The target was a DUF3168 domain-containing protein from the Terrabacteria group.

Target sequence: MILDDIKSFIVQNALADESVIKYDYDSAKGEDLLLLTLCDNIPCDLAMRSRVRITVKFSDLKLTRDTCFALYNLLFPEDNFQKAIVVNGKTMHIKLNQGPYFADKDPSKRHGYVLDITVTYNR

Starting antibody Fv, numbered sequentially along each chain: VH: EVHLQQSGPELVKPGASVKMSCKTSGYTFELYSMHWMKQSHGKSLEWIGGIFPYNDQITYNQKFKVRATLTVGRSSSTAYMDLRSLTSEDSAVYYCVRARGLDIGIFDVWGAGTTVTVSS VL: DIVLTQSPGSLTVSLGQRATISCRASESLYSGFFNDLHWYQQKPGQSPKLLIYRASTLAFGIPARFNGSGSGTDFALTINPVEADDVATYFCQQGSKSPATFGGGTKLEIK

The predicted pose of the binder on its target:
Amino acid sequence: MILDDIKSFIVQNALADESVIKYDYDSAKGEDLLLLTLCDNIPCDLAMRSRVRITVKFSDLKLTRDTCFALYNLLFPEDNFQKAIVVNGKTMHIKLNQGPYFADKDPSKRHGYVLDITVTYNR
Amino acid sequence: EVHLQQSGPELVKPGASVKMSCKTSGYTFELYSMHWMKQSHGKSLEWIGGIFPYNDQITYNQKFKVRATLTVGRSSSTAYMDLRSLTSEDSAVYYCVRARGLDIGIFDVWGAGTTVTVSS
Amino acid sequence: DIVLTQSPGSLTVSLGQRATISCRASESLYSGFFNDLHWYQQKPGQSPKLLIYRASTLAFGIPARFNGSGSGTDFALTINPVEADDVATYFCQQGSKSPATFGGGTKLEIK
């Protein structure tokens, strides 16, 4: 499952502990959250193309912003948006859709930063 | 709850080897690197090395590379350190420590330690 | 190897006062958008416990009277107010370059 590989990348780059990384659903309990949402999943011959929204909602605004931007810079290193990343021996080609951007519509009043990507990988 | 259970104390003679274990529970073993630290009595901590259980990738402190061997048993969620050719200077408490990150990380969960005493 | 120099080596304070421990790195610890300097508490007879990571972020369950500050090469741990439970040795550790290295420790005692 592609979300497991993205989670591994985040933990292996020391951006968050697995306990704050959740899939698809925001519990809205006010606790620190890094949410991975599978927005679209399209088979393309021998590959999958998955649209993943990454939402960081930590209680500390600076940490929220810094975490999202650190992830962005790791995924899209300077001047090379086509460079693949390798996680646990799996090659993933990452394309930026949108972000990082501030999202301020959370009823719990936590600050959120969003990074929206497309991941292409072998089935 | 994350827990690291270390093997019991070792009393050995100079020149011997010891193999310590660190059995883990409460988290995804392959997702975090496991590290080993040495603390001599009344002194600071020295990093020995770390191993990533997913692929057995190891980074050693050069000081220990010749005498230390790090391994993991994935099915048992257990990390091991084999330390060879012991001298009195190796008498210390040895900790296993979980880290976030591959090479060096944030050492967020510590075992209780294994005391090794090397006596002539 | 990156050398971490802690000061003071020991510190005696009264209950309710502020304690400040410094850690200086031989080179900048700013990498990957973070300062990779972490603080640990080791009570007598116990293993170390993570207090603060990346210079200023409190670890889970750590009370707000612990505060980390600094950047680059100069970092501080502040405990305010000091409580009896804070009697321990405190270590800084860098995660910026292999090998990981620790400061020499600061022993905190209560008058």

All structures were computed rather than measured, and every gain, loss or preservation of binding was likewise a computational prediction.

Trial 1 changed heavy-chain tyrosine 32 to proline and tyrosine 54 to leucine. The calculation disfavored the pair and gave no reliable pose. In the starting design, Tyr32 in CDR-H1 had packed against target Val11 and Glu18 and hydrogen-bonded to Asp17 and the Glu18 backbone. Tyr54 in CDR-H2 had rested on target Asn88 and bonded to its backbone. Neither new side chain could form hydrogen bonds, a plausible reason for the loss.

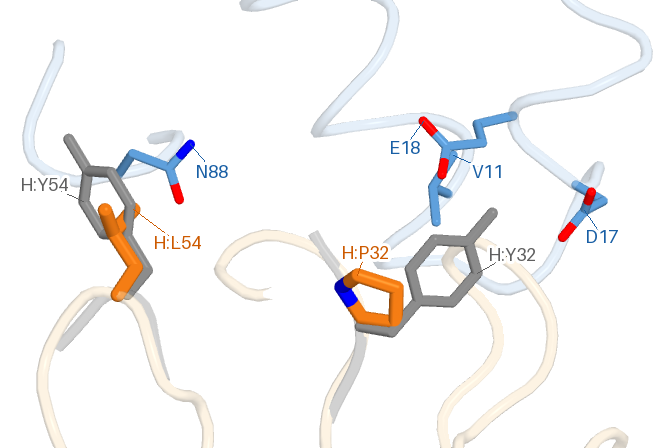
Heavy-chain tyrosine 32 to proline and tyrosine 54 to leucine, overlaid on the earlier pose near target Val11, Asp17, Glu18 and Asn88, with old side chains gray, new ones orange and target residues blue. In every panel, a dashed line is a polar contact in that particular model; the text follows the consensus of the predictions, so the two can differ.

In trial 2, heavy-chain arginine 100 to glutamate with light-chain phenylalanine 34 to isoleucine was disfavored, leaving the placement uncertain. Arg100 in CDR-H3 had lain against target Ala14 and Asp17, so glutamate may have met repulsion from the aspartate. Isoleucine may also have covered less of target Leu15, Asp66 and Ala70 than the Phe34 ring in CDR-L1.

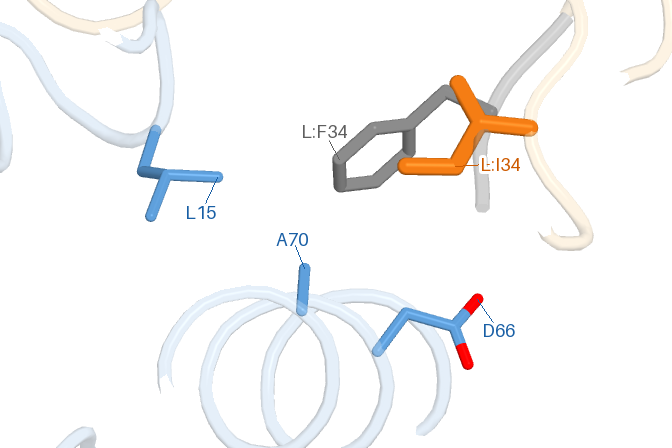
Light-chain phenylalanine 34 to isoleucine, overlaid on the earlier pose near target Leu15, Asp66 and Ala70.

Trial 3 combined heavy-chain tyrosine 32 to glutamate, heavy-chain arginine 98 to asparagine and light-chain phenylalanine 33 to leucine. It was disfavored, with no dependable structure. Arg98 had formed a salt bridge with target Asp17, and removing its charge while adding an acid nearby probably made this patch repulsive. The Phe33 ring, which had packed on target Ala70 and Asn73, was lost too.

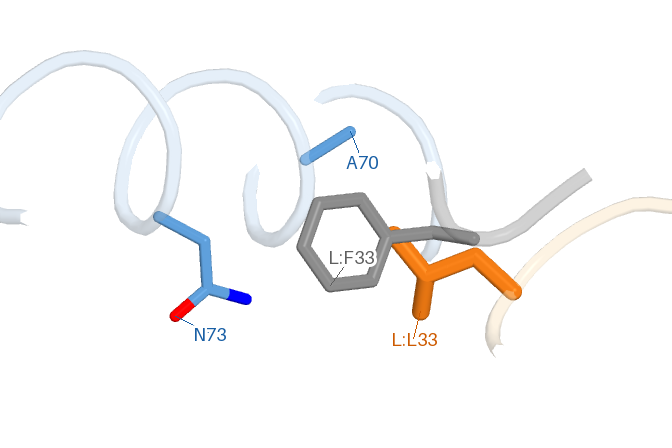
Light-chain phenylalanine 33 to leucine, overlaid on the earlier pose near target Ala70 and Asn73.

Heavy-chain tyrosine 27 to aspartate and leucine 102 to aspartate, in trial 4, were disfavored and yielded no trustworthy pose. Tyr27 had only grazed target Glu18, whereas Leu102 had packed on target Gln12 and shared a backbone hydrogen bond with it. Short, charged aspartates likely offered little packing surface and may have been repelled by nearby target acids.

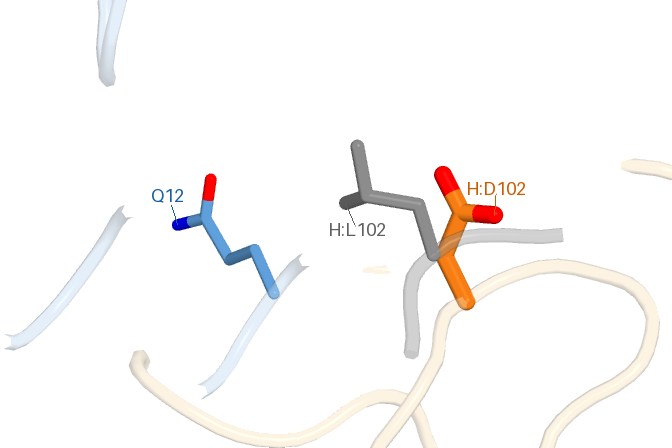
Heavy-chain leucine 102 to aspartate, overlaid on the earlier pose near target Gln12.

Trial 5 changed heavy-chain arginine 100 to leucine and leucine 102 to tyrosine. The calculation favored this variant, which became the working design. Leu100 kept the contact with target Ala14 and exchanged Asp17 for Ala16, suggesting that a nonpolar side chain suited these two alanines. Tyr102 preserved both the packing and the backbone bond with target Gln12. Their separate contributions remained unknown.

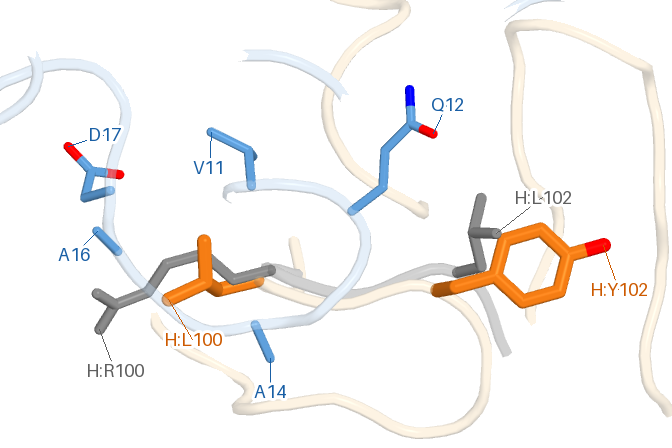
Heavy-chain arginine 100 to leucine and leucine 102 to tyrosine near target Val11, Gln12, Ala14, Ala16 and Asp17.

Trial 6 brought together heavy-chain glycine 101 to tryptophan, heavy-chain tyrosine 102 to phenylalanine and light-chain phenylalanine 34 to lysine. The set was strongly disfavored, and its pose was unresolved. Gly101 had made a backbone-to-backbone hydrogen bond with target Val11, an approach perhaps too close to admit tryptophan. Lysine put a charge where Phe34 had covered target Leu15 and Ala70, while position 102 lost only a hydroxyl.

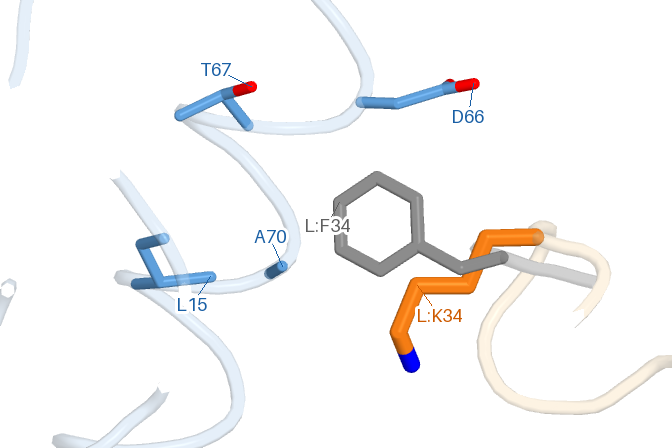
Light-chain phenylalanine 34 to lysine, overlaid on the earlier pose near target Leu15, Asp66, Thr67 and Ala70.

In trial 7, heavy-chain leucine 31 to tyrosine with light-chain aspartate 36 to glutamate was favored, and both were carried forward. Leu31 in CDR-H1 had packed on target Ser8, Val11 and Glu18. Tyrosine gave up Val11 but reached Lys7, so its ring may have lain better along the target helix. Position 36 made no lasting target contact before or after, leaving its role unexplained.

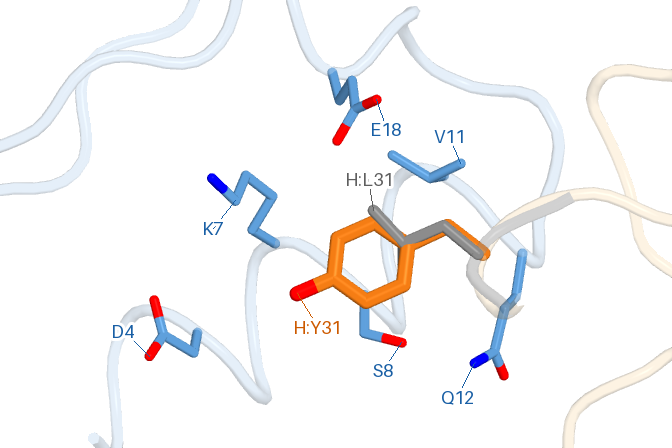
Heavy-chain leucine 31 to tyrosine near target Asp4, Lys7, Ser8, Val11, Gln12 and Glu18.

Trial 8, heavy-chain tyrosine 32 to tryptophan with glycine 101 to alanine, was heavily disfavored and could not be placed reliably. Tryptophan remained aromatic but lacked the hydroxyl available to Tyr32 for bonding around target Asp17 and Glu18. Even alanine's methyl group might have crowded the backbone bond to target Val11.

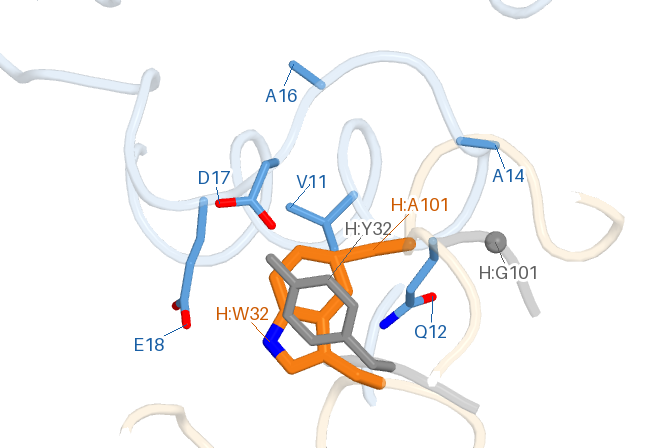
Heavy-chain tyrosine 32 to tryptophan and glycine 101 to alanine, overlaid on the earlier pose near target Val11, Gln12, Ala14 and Asp17.

Trial 9 introduced heavy-chain glutamine 57 to aspartate, heavy-chain isoleucine 104 to leucine and light-chain threonine 57 to isoleucine. Favored by the calculation, all three entered the working design. In CDR-L2, Thr57 had merely brushed target Leu63, but isoleucine packed against it, a hydrophobic pairing that may explain the gain. Neither heavy-chain position had a persistent target contact before or after. Elsewhere, heavy-chain Tyr102 regained packing on target Gln12, and Tyr31 lost its packing on target Glu18.

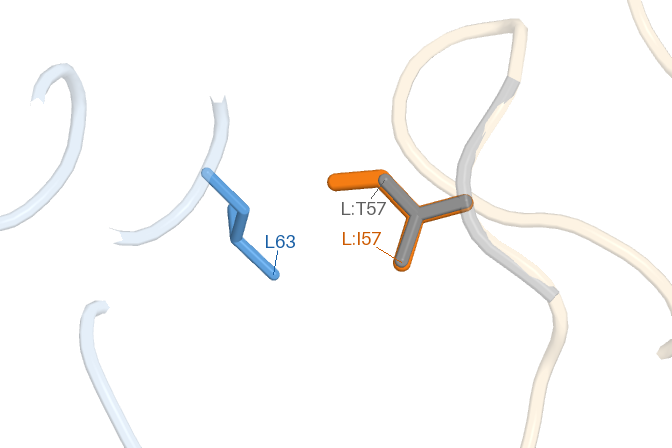
Light-chain threonine 57 to isoleucine near target Leu63.

For trial 10, the heavy-chain substitutions were tyrosine 32 to leucine, tyrosine 54 to arginine and glycine 101 to asparagine. The calculation strongly disfavored them and found no convincing pose. Leucine could not reproduce the Tyr32 hydrogen bonds, arginine removed the ring lying on target Asn88, and asparagine added bulk beside target Val11. Any of these could have been responsible.

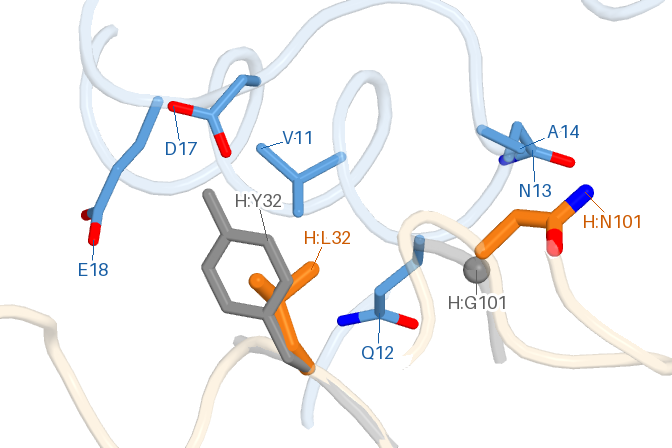
Heavy-chain tyrosine 32 to leucine and glycine 101 to asparagine, overlaid on the earlier pose near target Val11, Gln12, Asp17 and Glu18.

Trial 11 changed heavy-chain tyrosine 31 to tryptophan and light-chain isoleucine 57 to phenylalanine. This pair was favored and was kept. Trp31 retained target Lys7 and Ser8 while recovering Val11 and Glu18, and Phe57 extended from target Leu63 to Lys62. Both sites appeared to have room for broad rings, which can lie against the hydrocarbon portion of lysine as well as nonpolar residues.

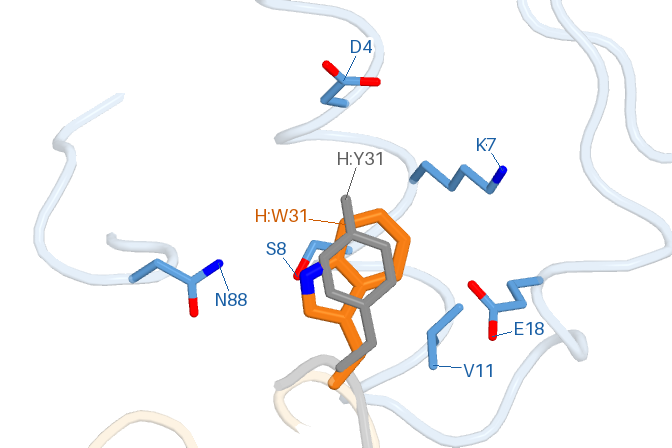
Heavy-chain tyrosine 31 to tryptophan near target Asp4, Lys7, Ser8, Val11, Glu18 and Asn88.

In trial 12, heavy-chain threonine 28 to serine with tyrosine 102 to histidine was strongly disfavored. Thr28 in CDR-H1 had hydrogen-bonded to target Glu18 through both backbone and side chain, but serine made only glancing contact despite keeping a hydroxyl. His102 maintained the interactions with target Gln12. Heavy-chain Trp31 and Tyr32 both lost target Val11, and Tyr54 lost its bond to the target Asn88 backbone. New contacts, heavy-chain Tyr32 packing on target Asp17 and heavy-chain Asn55 bonding to target Asn88, apparently did not compensate.

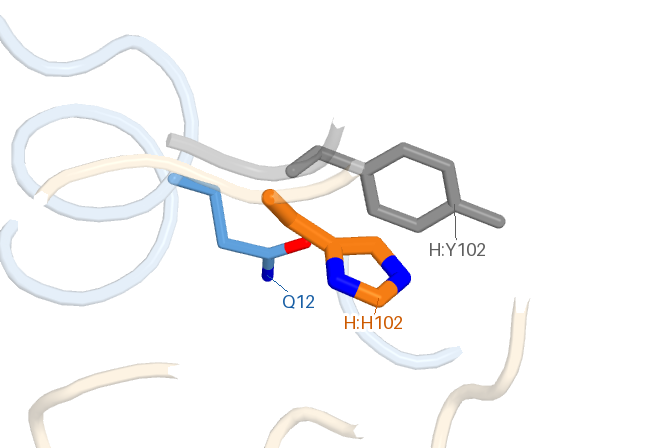
Heavy-chain tyrosine 102 to histidine near target Gln12.

Trial 13 paired heavy-chain tyrosine 54 to histidine with leucine 100 to phenylalanine. It was disfavored by a wide margin, with no credible pose. Leu100 had by then nestled against target Val11, Ala14 and Ala16, where a rigid ring may not have fitted. Histidine may also have been too short to replace the Tyr54 bond to target Asn88.

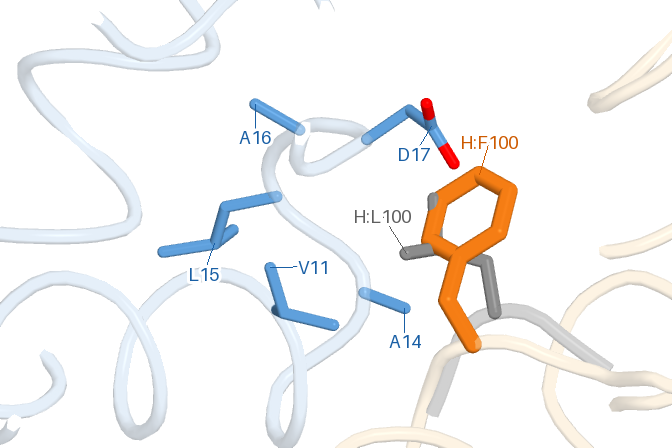
Heavy-chain leucine 100 to phenylalanine near target Val11, Ala14, Leu15, Ala16 and Asp17.

Heavy-chain threonine 28 to glutamate and arginine 98 to leucine made up trial 14, which the calculation strongly disfavored without settling on a pose. Glutamate replaced a hydrogen-bond partner of target Glu18 with a like charge, and leucine could not form the salt bridge to target Asp17. Both plausibly worsened the match to this acidic patch.

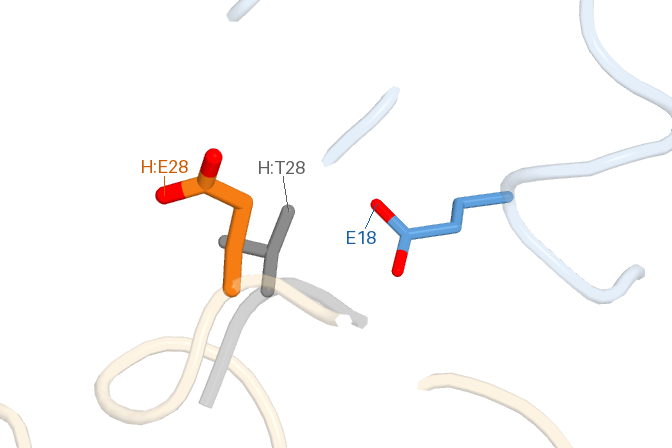
Heavy-chain threonine 28 to glutamate, overlaid on the earlier pose near target Glu18.

Trial 15 changed heavy-chain threonine 28 to arginine, glycine 101 to aspartate and isoleucine 106 to leucine. These were heavily disfavored, and the placement was unreliable. Arginine offered a charge complementary to target Glu18 but may have lacked threonine's compact bonding geometry. Aspartate may have obstructed the backbone approach to target Val11, while Ile106 had made only marginal contact with target Ala14.

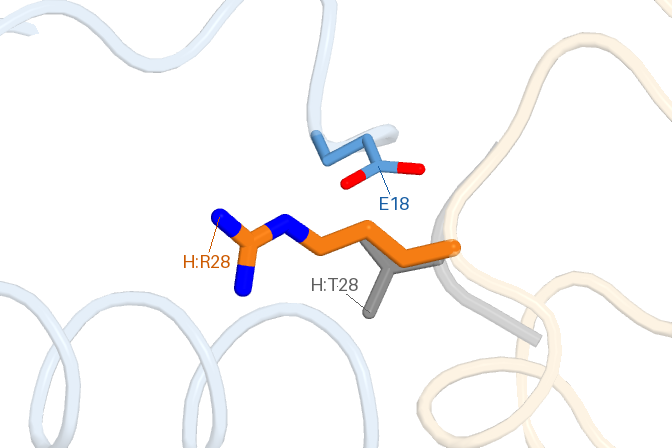
Heavy-chain threonine 28 to arginine, overlaid on the earlier pose near target Glu18.

The best design overall came from trial 11. The calculation strongly favored it over the start and modelled its interface with confidence. It carried heavy-chain Trp31, Asp57, Leu100, Tyr102 and Leu104, with light-chain Glu36 and Phe57.

Final design: VH: EVHLQQSGPELVKPGASVKMSCKTSGYTFEWYSMHWMKQSHGKSLEWIGGIFPYNDDITYNQKFKVRATLTVGRSSSTAYMDLRSLTSEDSAVYYCVRALGYDLGIFDVWGAGTTVTVSS VL: DIVLTQSPGSLTVSLGQRATISCRASESLYSGFFNELHWYQQKPGQSPKLLIYRASFLAFGIPARFNGSGSGTDFALTINPVEADDVATYFCQQGSKSPATFGGGTKLEIK

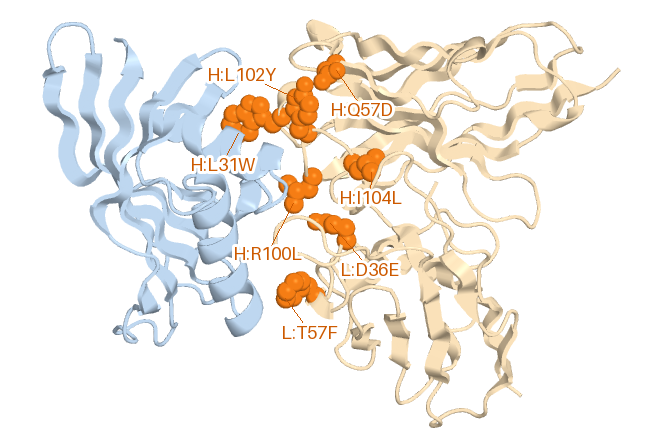
The whole final complex, with the target pale blue, the binder pale orange and side chains differing from the start as orange spheres.

The predictions favored a binder that preserved a polar core and broadened the packing around it, although substitutions always came in groups, so individual preferences remained inferences. In the heavy chain, that meant Thr28, Tyr32 and Arg98 to supply hydrogen bonds and positive charge to target Asp17 and Glu18. It also meant Gly101 and Tyr102 to pair with the backbone of target Val11 and Gln12, aliphatic Leu100 against target Ala14 and Ala16, and Tyr54 against target Asn88.

Aromatic rings were favored on the target helices: heavy-chain Trp31 over Lys7, Ser8 and Val11, light-chain Phe57 over Lys62 and Leu63, and light-chain Phe33 and Phe34 around Asp66 and Ala70. Heavy-chain Phe52 on target Gln12 and light-chain Arg54 on target Ala14 also formed part of the interface but were never varied. The predictions argued against new acids facing target Asp17 and Glu18, any side chain at heavy-chain position 101, and replacing heavy-chain Thr28, Tyr32, Tyr54 or Arg98, even with a close chemical relative.